# Designing an antibody Fv against an SbtR-like C-terminal domain

The target was the transcriptional regulator SbtR-like C-terminal domain-containing protein from Actinomycetes.

Target sequence: MVESGIDAVAEAGPALGGSLPPGEALDRWIQRFAELLGTKRGLASALHSGDPAFAGLPDYFTSRLGPALEALLDAARADGAVRGDVDAEEVLHAITVLCRPVPGRGPEYNRRVVGVFVDGLRTRR

Starting Fv, numbered sequentially along each chain: VH: DVQLQESGPSLVKPSQTLSLTCSVTGDSITNERWSWIRKFPGNRLEYMGYVSAGGRTYYNPSLKSRISITRDTSKNQYYLDLNSVTTEDTATYYCANLDRGYWGQGTLVTVSA VL: DIVLTQSPATLSVTPGNSVSLSCRASQSVYNFLHWYQQKSHESPRLLIKYAKKLESGIPSRFSGSGSGTDFTLSINSVETEDFGMYFCQQSLQKPYTFGGGTKLEIK

Computed backbone of the complex, before any changes:
């Protein structure tokens, strides 16, 4: 179930890239990625826990979502929509950290902070 | 006006390390991703790997045990080392920024005894 | 690895006529397909990125079409400067791969 959610988000990346302007495709994809992490409440924490019960999950997560994000980020950079000095690995890591549950806050808080991060990726010049 | 220029030896002996430098002008190498590509006799192109804006590397699995890509941000240069070369490594080597479509002029490296 | 198969291997054309070059991928690359031109003793020159987007400074007689597995580079009214090698390249899956090329030559 968790792996099929990861796969669905991964597969959505190239499809969005083929149908939307690159900056918009990246934004839409990151929102779906954040939704996955919010819907699977323990997923972000499990990815960082080191718990043997989840030993294969970080590699599976990275191997599926990393390439999708990289393709979208590459297209957005090539189009001038986002800054060139941020790697896909950095974005993937940042989103997973920002989506960890915060005591006393709901998923709307995480969504807002992810939104600020995504705004920071955009080229304004 | 981003420009890339490869430099290094044109002849390398088998079993040695092929070492090339790419000098980049007109932009900082910390702003983008920089690649090495080679073209074999017969016009076959092979993607070798990159160094990212953040300094992380990717290597083609076909070369992973032999390839190293490094950079010196103070010189705005990045480097290719290919270990244990054979005559099959004879090719024209290009440095490139594939996101922008910038390529160096290419440098022919011949591996011969 | 994603294999890109270009056809024909060689295409002879009289200047003024139009041509189409084919690139077929072994699996879908969506629109993550790019076209390069390479003339003798020159480096590759990006013509088309993301299947259809004409690169700045490239003449409008060049155009790209297709998605998924089948892609076409079209050159309307070929000029003498257009002769040379043409390669497709995919950027969906690492390692990135190139097609074997099509040589465009004067008939």
């Amino acid at each position: 179930m968790v792996e099929s959610g990861i796969d669905a988000v991964a597969e959505a990346g190239p499809a969005l890239g083929g149908s939307l302007p690159p900056g918009e495709a990246l934004d839409r994809w990151i929102q779906r990625f954040a939704e996955l992490l919010g819907t699977k409440r323990g997923l972000a924490s499990a990815l960082h826990s080191g718990d043997p019960a989840f030993a294969g999950l970080p590699d599976y997560f990275t191997s599926r979502l990393g390439p999708a994000l990289e393709a979208l980020l590459d297209a957005a950079r090539a189009d001038g929509a986002v800054r060139g000095d941020v790697d896909a690995e950095e974005v993937l890591h940042a989103i997973t950290v920002l989506c960890r549950p915060v005591p006393g806050r709901g998923p709307e808080y995480n969504r807002r902070v992810v939104g600020v991060f995504v705004d920071g990726l955009r080229t304004r010049r | 006006d981003v420009q890339l220029q490869e430099s290094g030896p044109s002849l390398v002996k088998p079993s040695q390390t092929l070492s090339l430098t790419c000098s980049v002008t007109g932009d900082s190498i910390t702003n983008e991703r920089w690649s090495w590509i080679r073209k074999f006799p017969g016009n076959r192109l092979e993607y070798m790997g990159y160094v990212s804006a953040g300094g992380r590397t990717y290597y083609n699995p076909s070369l992973k045990s032999r390839i190293s890509i490094t950079r010196d941000t103070s010189k705005n240069q990045y480097y290719l080392d290919l270990n244990s070369v054979t005559t099959e490594d004879t090719a024209t080597y290009y440095c490139a920024n594939l996101d922008r479509g910038y390529w160096g002029q290419g440098t022919l490296v011949t591996v011969s005894a | 690895d994603i294999v890109l198969t270009q056809s024909p291997a060689t295409l002879s054309v009289t200047p003024g006529n139009s041509v189409s070059l084919s690139c077929r991928a072994s699996q879908s690359v969506y629109n993550f397909l790019h076209w390069y031109q390479q003339k003798s003793h020159e480096s590759p020159r990006l013509l088309i990125k993301y299947a259809k987007k004409l690169e700045s400074g490239i003449p409008s007689r060049f155009s790209g079409s297709g998605s998924g597995t089948d892609f076409t580079l079209s050159i309307n009214s070929v000029e003498t400067e257009d002769f040379g090698m043409y390669f497709c390249q995919q950027s969906l899956q690492k390692p990135y791969t190139f097609g074997g090329g099509t040589k465009l030559e004067i008939k």

Everything said here about structures and binding comes from computational prediction, not from measurement.

## CDR-H2 and the light-chain loops

In the first step, VH S52→R was predicted to be strongly unfavorable for binding. In the parent, this CDR-H2 serine donated a hydrogen bond to D87 in a target loop; the variant could not be placed reliably on the target. Although arginine complements an aspartate in charge, it was probably too long for the space serine occupied. The parent was kept.

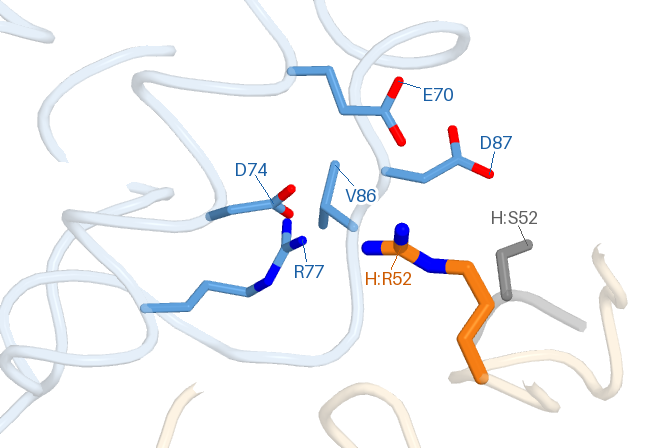
VH S52→R near target E70, D74, R77, V86 and D87, with the old side chain gray, the new one orange and target residues blue. The close-ups each come from a single predicted structure, whose polar contacts are dashed; the discussion ignores those that don't recur across predictions.

For VH R56→K, the modelled interface was about as good as the parent's. The CDR-H2 arginine had only grazed target D87 and E89, whereas lysine formed a salt bridge with E89. Exposed ion pairs often add little because water competes for both charges, which may have applied here. The replacement was not adopted.

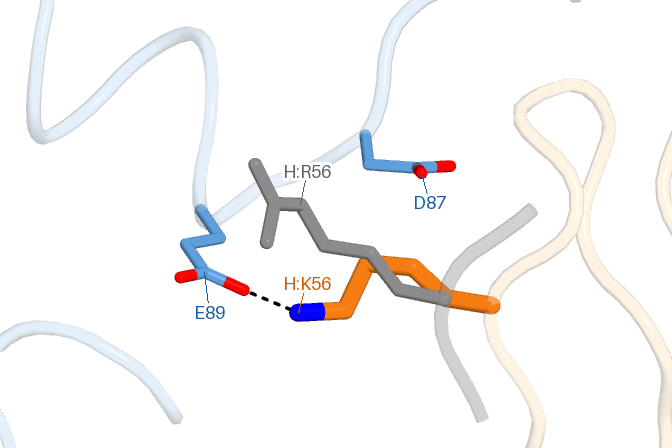
VH R56→K beside target D87 and E89.

With VL Y96→K, the predicted interaction kept the parent's strength. The CDR-L3 tyrosine had hydrogen-bonded to target D74, while lysine scarcely reached it. That bond appeared dispensable, or the added positive charge made up for its loss. Tyrosine stayed.

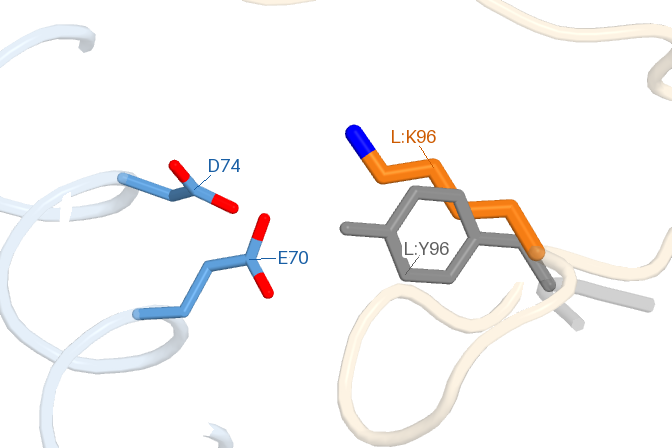
VL Y96→K near target E70 and D74.

The variant combining VH A53→T and VL Y50→R performed far worse than the parent in the predictions. VH A53 had rested against target D85, and VL Y50, in CDR-L2, had lain against target A75 and hydrogen-bonded to its backbone. No dependable complex emerged afterwards. Crowding by the branched threonine or loss of the aromatic ring could have been responsible, and both replacements were dropped.

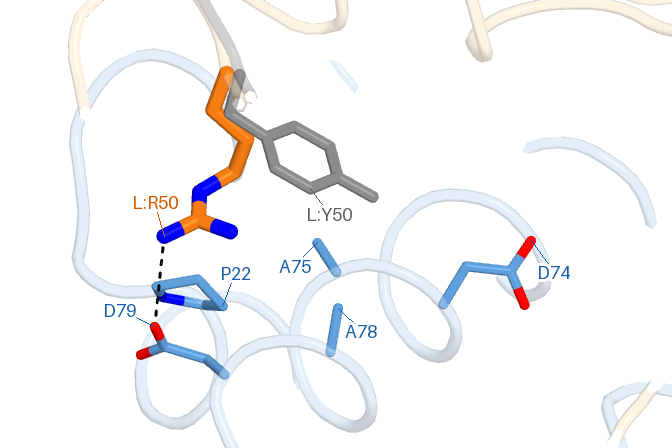
VL Y50→R among target P22, D74, A75, A78 and D79.

VH G54→N likely made the binder neither tighter nor looser. The CDR-H2 glycine had made only glancing contact with target E90. Asparagine lay against E90 and hydrogen-bonded to it and to D87, but VH S52 lost its own bond to D87. The gains and the loss may have cancelled, and glycine remained.

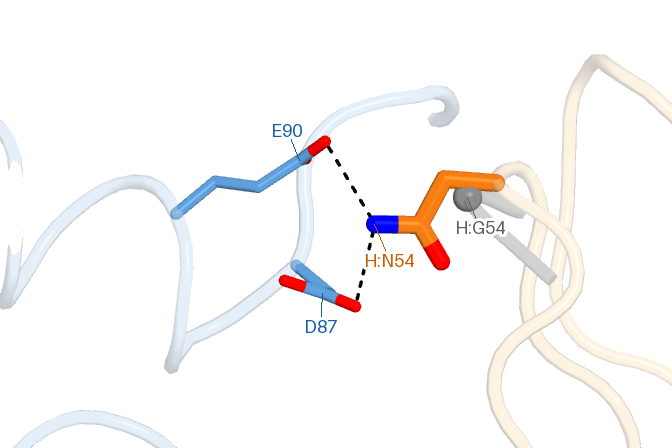
VH G54→N beside target D87 and E90.

With VH S52→R and VL Y30→W together, the binder was predicted to hold the target much less firmly. The parent had the serine's bond to target D87 and the CDR-L1 tyrosine's contact with target P14 and A15; the variant's position was uncertain. Since VH S52→R had been very damaging alone, this step said little about tryptophan. Neither was kept.

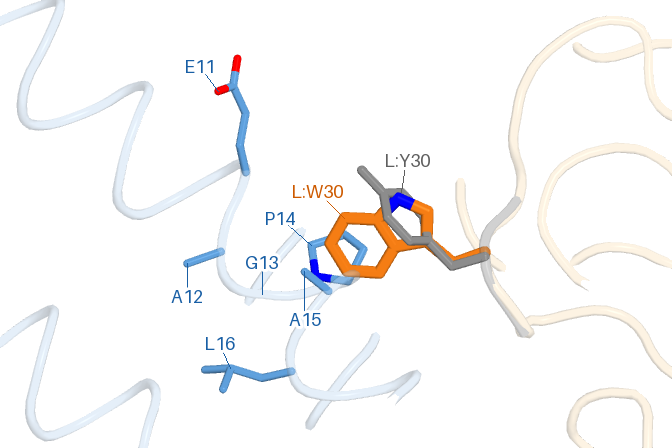
VL Y30→W, laid onto the earlier design's pose, beside target residues E11 through L16.

VH G54→I was computed to be unfavorable for binding. Glycine had just brushed target E90, and isoleucine gave no trustworthy binding geometry. Because asparagine had been tolerated, the position did not seem to require glycine. More likely, a branched hydrocarbon suited the loop or the nearby target carboxylates poorly. The parent stood.

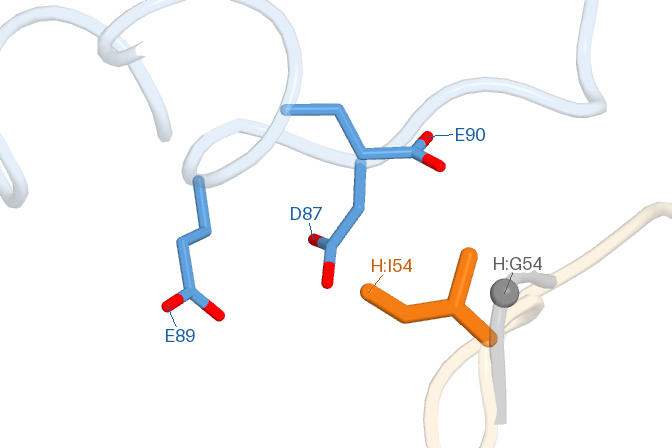
VH G54→I near target D87, E89 and E90.

The modelled interface for VL Y30→F was worse than the parent's. Phenylalanine lay against target P14 and A15 just as tyrosine had, so the contacts did not explain the decline. The hydroxyl, the only chemical difference, apparently mattered, and tyrosine was retained.

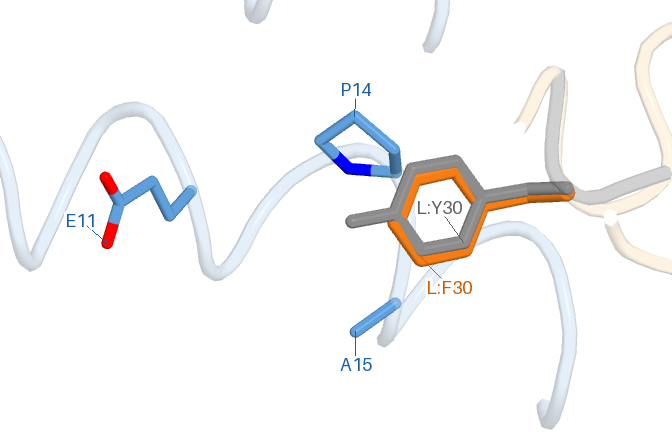
VL Y30→F beside target E11, P14 and A15.

## The heavy chain along target G84 to E90

With VH E32→N, the predicted interaction gained strength over the parent. The CDR-H1 glutamate had hardly met target G84, whereas the asparagine made a backbone-to-backbone hydrogen bond with it. Meanwhile, VH N31 lost its backbone bond to target D85, and VL Y50 its bond to target A75. Removing a negative charge near an acidic surface plausibly helped the loop settle. This variant became the parent.

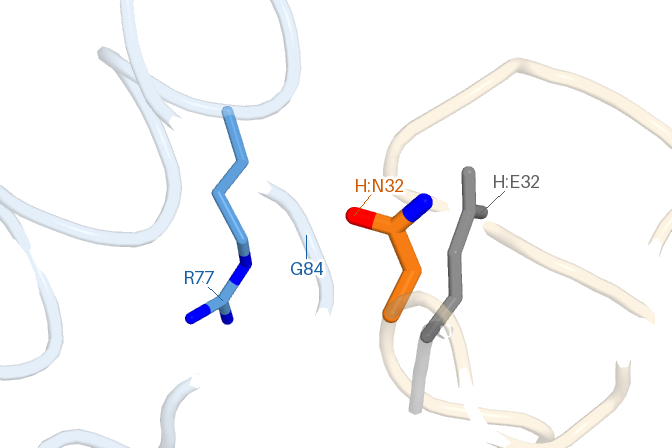
VH E32→N near target R77 and G84.

The variant with VH G54→R and VH L98→M performed better than the parent in the predictions. In this parent, the glycine's backbone hydrogen-bonded to target D87. Arginine lay along D87 and E90 and formed a salt bridge with E90, a natural match for this acidic patch. VH position 98, in CDR-H3, made no lasting target contact as leucine or methionine. Arginine was the more visible explanation, but neither replacement was tried alone. Both were carried forward.

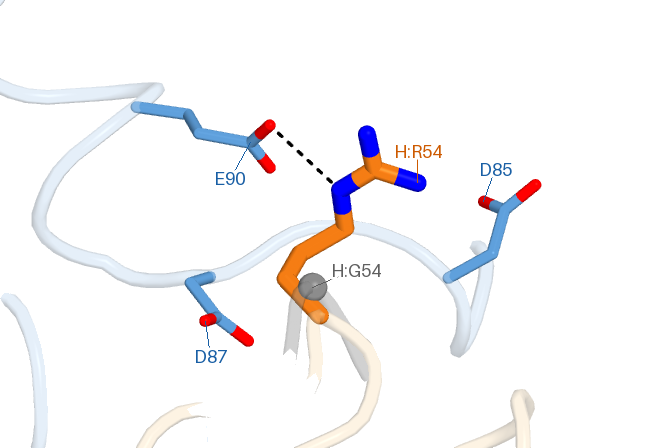
VH G54→R beside target D85, D87 and E90.

## The loops facing the target's helices

VL Y30→I with VL N31→Y likely made the binder much looser. Isoleucine kept the contact with target P14 but lost A15. VL N31 had touched target G18 and hydrogen-bonded to the backbone of G17; the new tyrosine preserved these contacts and added packing against P14 and G17 and a bond to the P14 backbone. Elsewhere, VL K53 lost its salt bridge with target D79, and VL L92 its contact with P14. The reshaped CDR-L1 may have displaced its neighbors, and the pair was discarded.

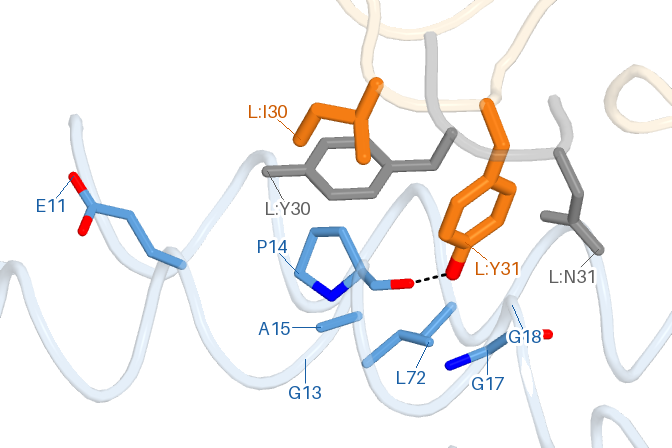
VL Y30→I and VL N31→Y around target P14, A15, G17 and G18.

With VL F32→Y, the binder was expected to hold the target about as firmly. The CDR-L1 phenylalanine had sat against target P14 and A71. Tyrosine sat against A71 and A75 and hydrogen-bonded to the A71 backbone, while VL N31 lost contact with target G18. This looked like an even trade, and the parent was unchanged.

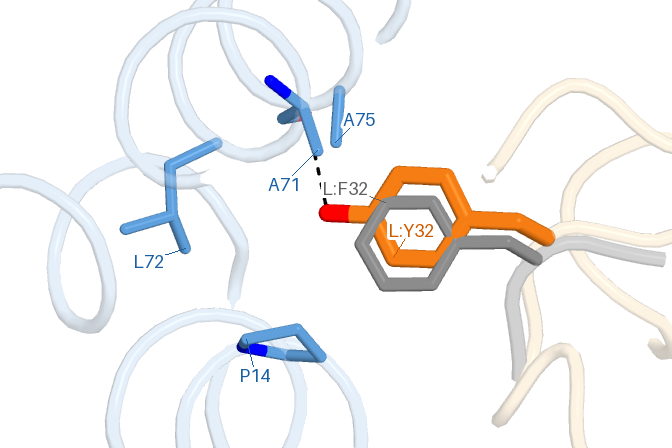
VL F32→Y among target P14, A71, L72 and A75.

The pairing of VL Y30→V and VL K49→W was predicted to be unfavorable for binding. Valine reached target P14 but no longer A15. The framework lysine had hydrogen-bonded to the backbone of target A78, whereas tryptophan only leaned on that residue. VL N31 again lost contact with target G18. Either the smaller side chain or the missing bond could have contributed, and neither replacement was kept.

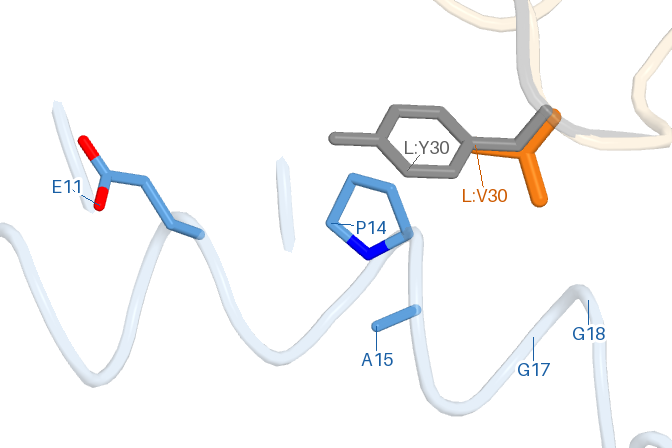
VL Y30→V near target E11, P14, A15, G17 and G18.

For VH D99→F, the modelled interface was roughly equal to the parent's. The CDR-H3 aspartate had sat close to the like-charged target D74, and phenylalanine rested against D74 instead. Any relief from repulsion may have been offset by covering a carboxylate with a nonpolar ring. Aspartate remained.

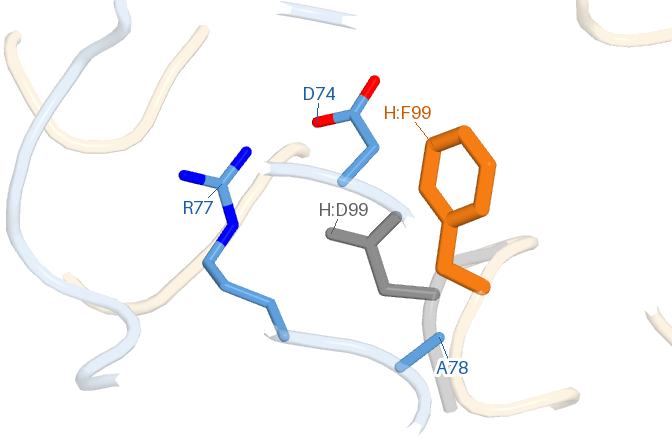
VH D99→F beside target D74, R77 and A78.

With VH R100→D and VL Y50→A, the predicted interaction lost a great deal of strength. The CDR-H3 arginine had hydrogen-bonded to the backbone of target R77, and the tyrosine had covered target A75. The variant had no well-defined placement. Aspartate could not donate that bond and added negative charge near an acidic helix, while alanine removed the ring. Their effects could not be separated, and both were rejected.

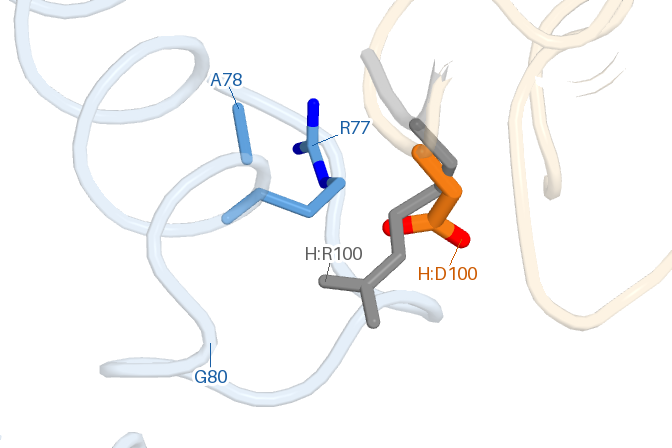
VH R100→D near target R77, A78 and G80.

The VL Y30→I variant performed far worse than the parent in the predictions. Tyrosine had spanned target P14 and A15, but with isoleucine no convincing complex was found. This replacement could therefore have accounted for the earlier decline alongside VL N31→Y. Together with the phenylalanine result, it suggested that hydrophobicity alone was insufficient here. Tyrosine stayed.

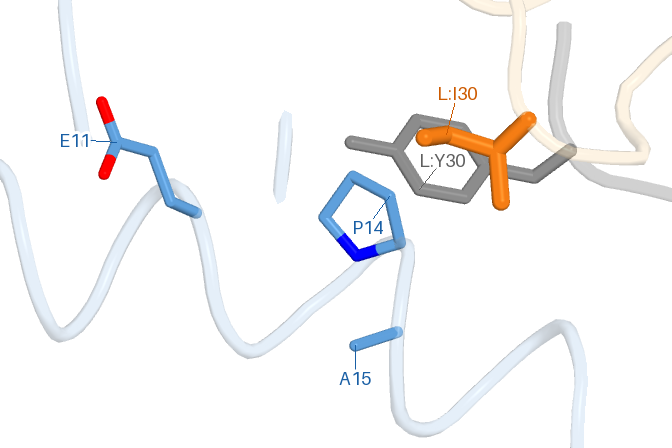
VL Y30→I beside target E11, P14 and A15.

VH R33→K likely made the binder tighter than the parent. The CDR-H1 arginine had formed salt bridges with target E70 and D74, close to the like-charged target R77. Lysine kept both bridges and remained near R77, but also nestled against E70 and D74, and VH A53 gained a backbone hydrogen bond to target D87. The slimmer side chain probably allowed a closer fit with the same charge. It was adopted.

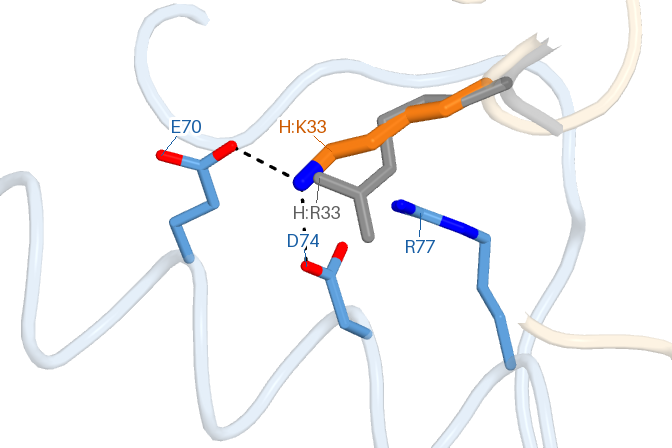
VH R33→K among target E70, D74 and R77.

## The whole interface

The best design carried VH E32→N, R33→K, G54→R and L98→M, with VL unchanged. It was predicted to bind far better than the starting Fv, and its interface was modelled with confidence.

Final sequence: VH: DVQLQESGPSLVKPSQTLSLTCSVTGDSITNNKWSWIRKFPGNRLEYMGYVSARGRTYYNPSLKSRISITRDTSKNQYYLDLNSVTTEDTATYYCANMDRGYWGQGTLVTVSA VL: DIVLTQSPATLSVTPGNSVSLSCRASQSVYNFLHWYQQKSHESPRLLIKYAKKLESGIPSRFSGSGSGTDFTLSINSVETEDFGMYFCQQSLQKPYTFGGGTKLEIK

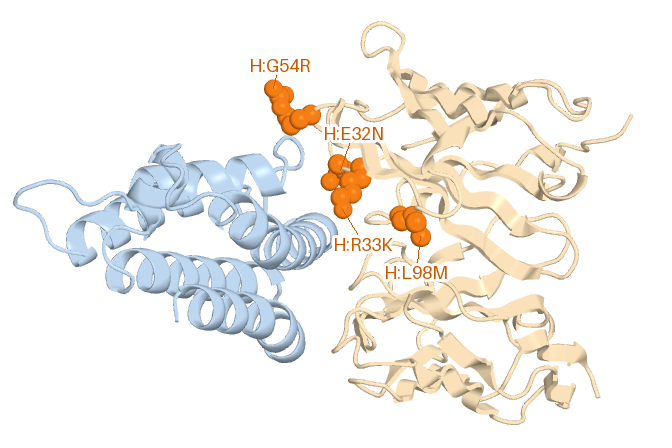
The final complex, with the target pale blue, the binder pale orange and side chains that differ from the start as orange spheres.

The predictions favored positive charges that fitted the target's acidic patches. Lysine was preferred to arginine at VH 33, facing target E70 and D74, with VL K94 and VH Y50 also engaging E70. VH R54, introduced together with M98, paired with target E90; VH R56 reached target E89, and VL K53 reached target D79.

Along the target's G84–D87 loop, the models favored compact residues and hydrogen bonds: neutral asparagine at VH 32, which finally bonded to both G84 and R77, serine at VH 52, and the backbone of VH A53.

On the small helical residues of the target, the favored designs placed aromatic rings: tyrosine specifically at VL 30 over P14 and A15, phenylalanine or tyrosine at VL 32 against A71, and VL Y50 on A75, although that last position was never changed alone.

The predictions argued against arginine at VH 52, isoleucine at VH 54, and phenylalanine or isoleucine at VL 30. They also gave no reason to chase a new hydrogen bond or salt bridge for its own sake, particularly when it cost a neighboring contact.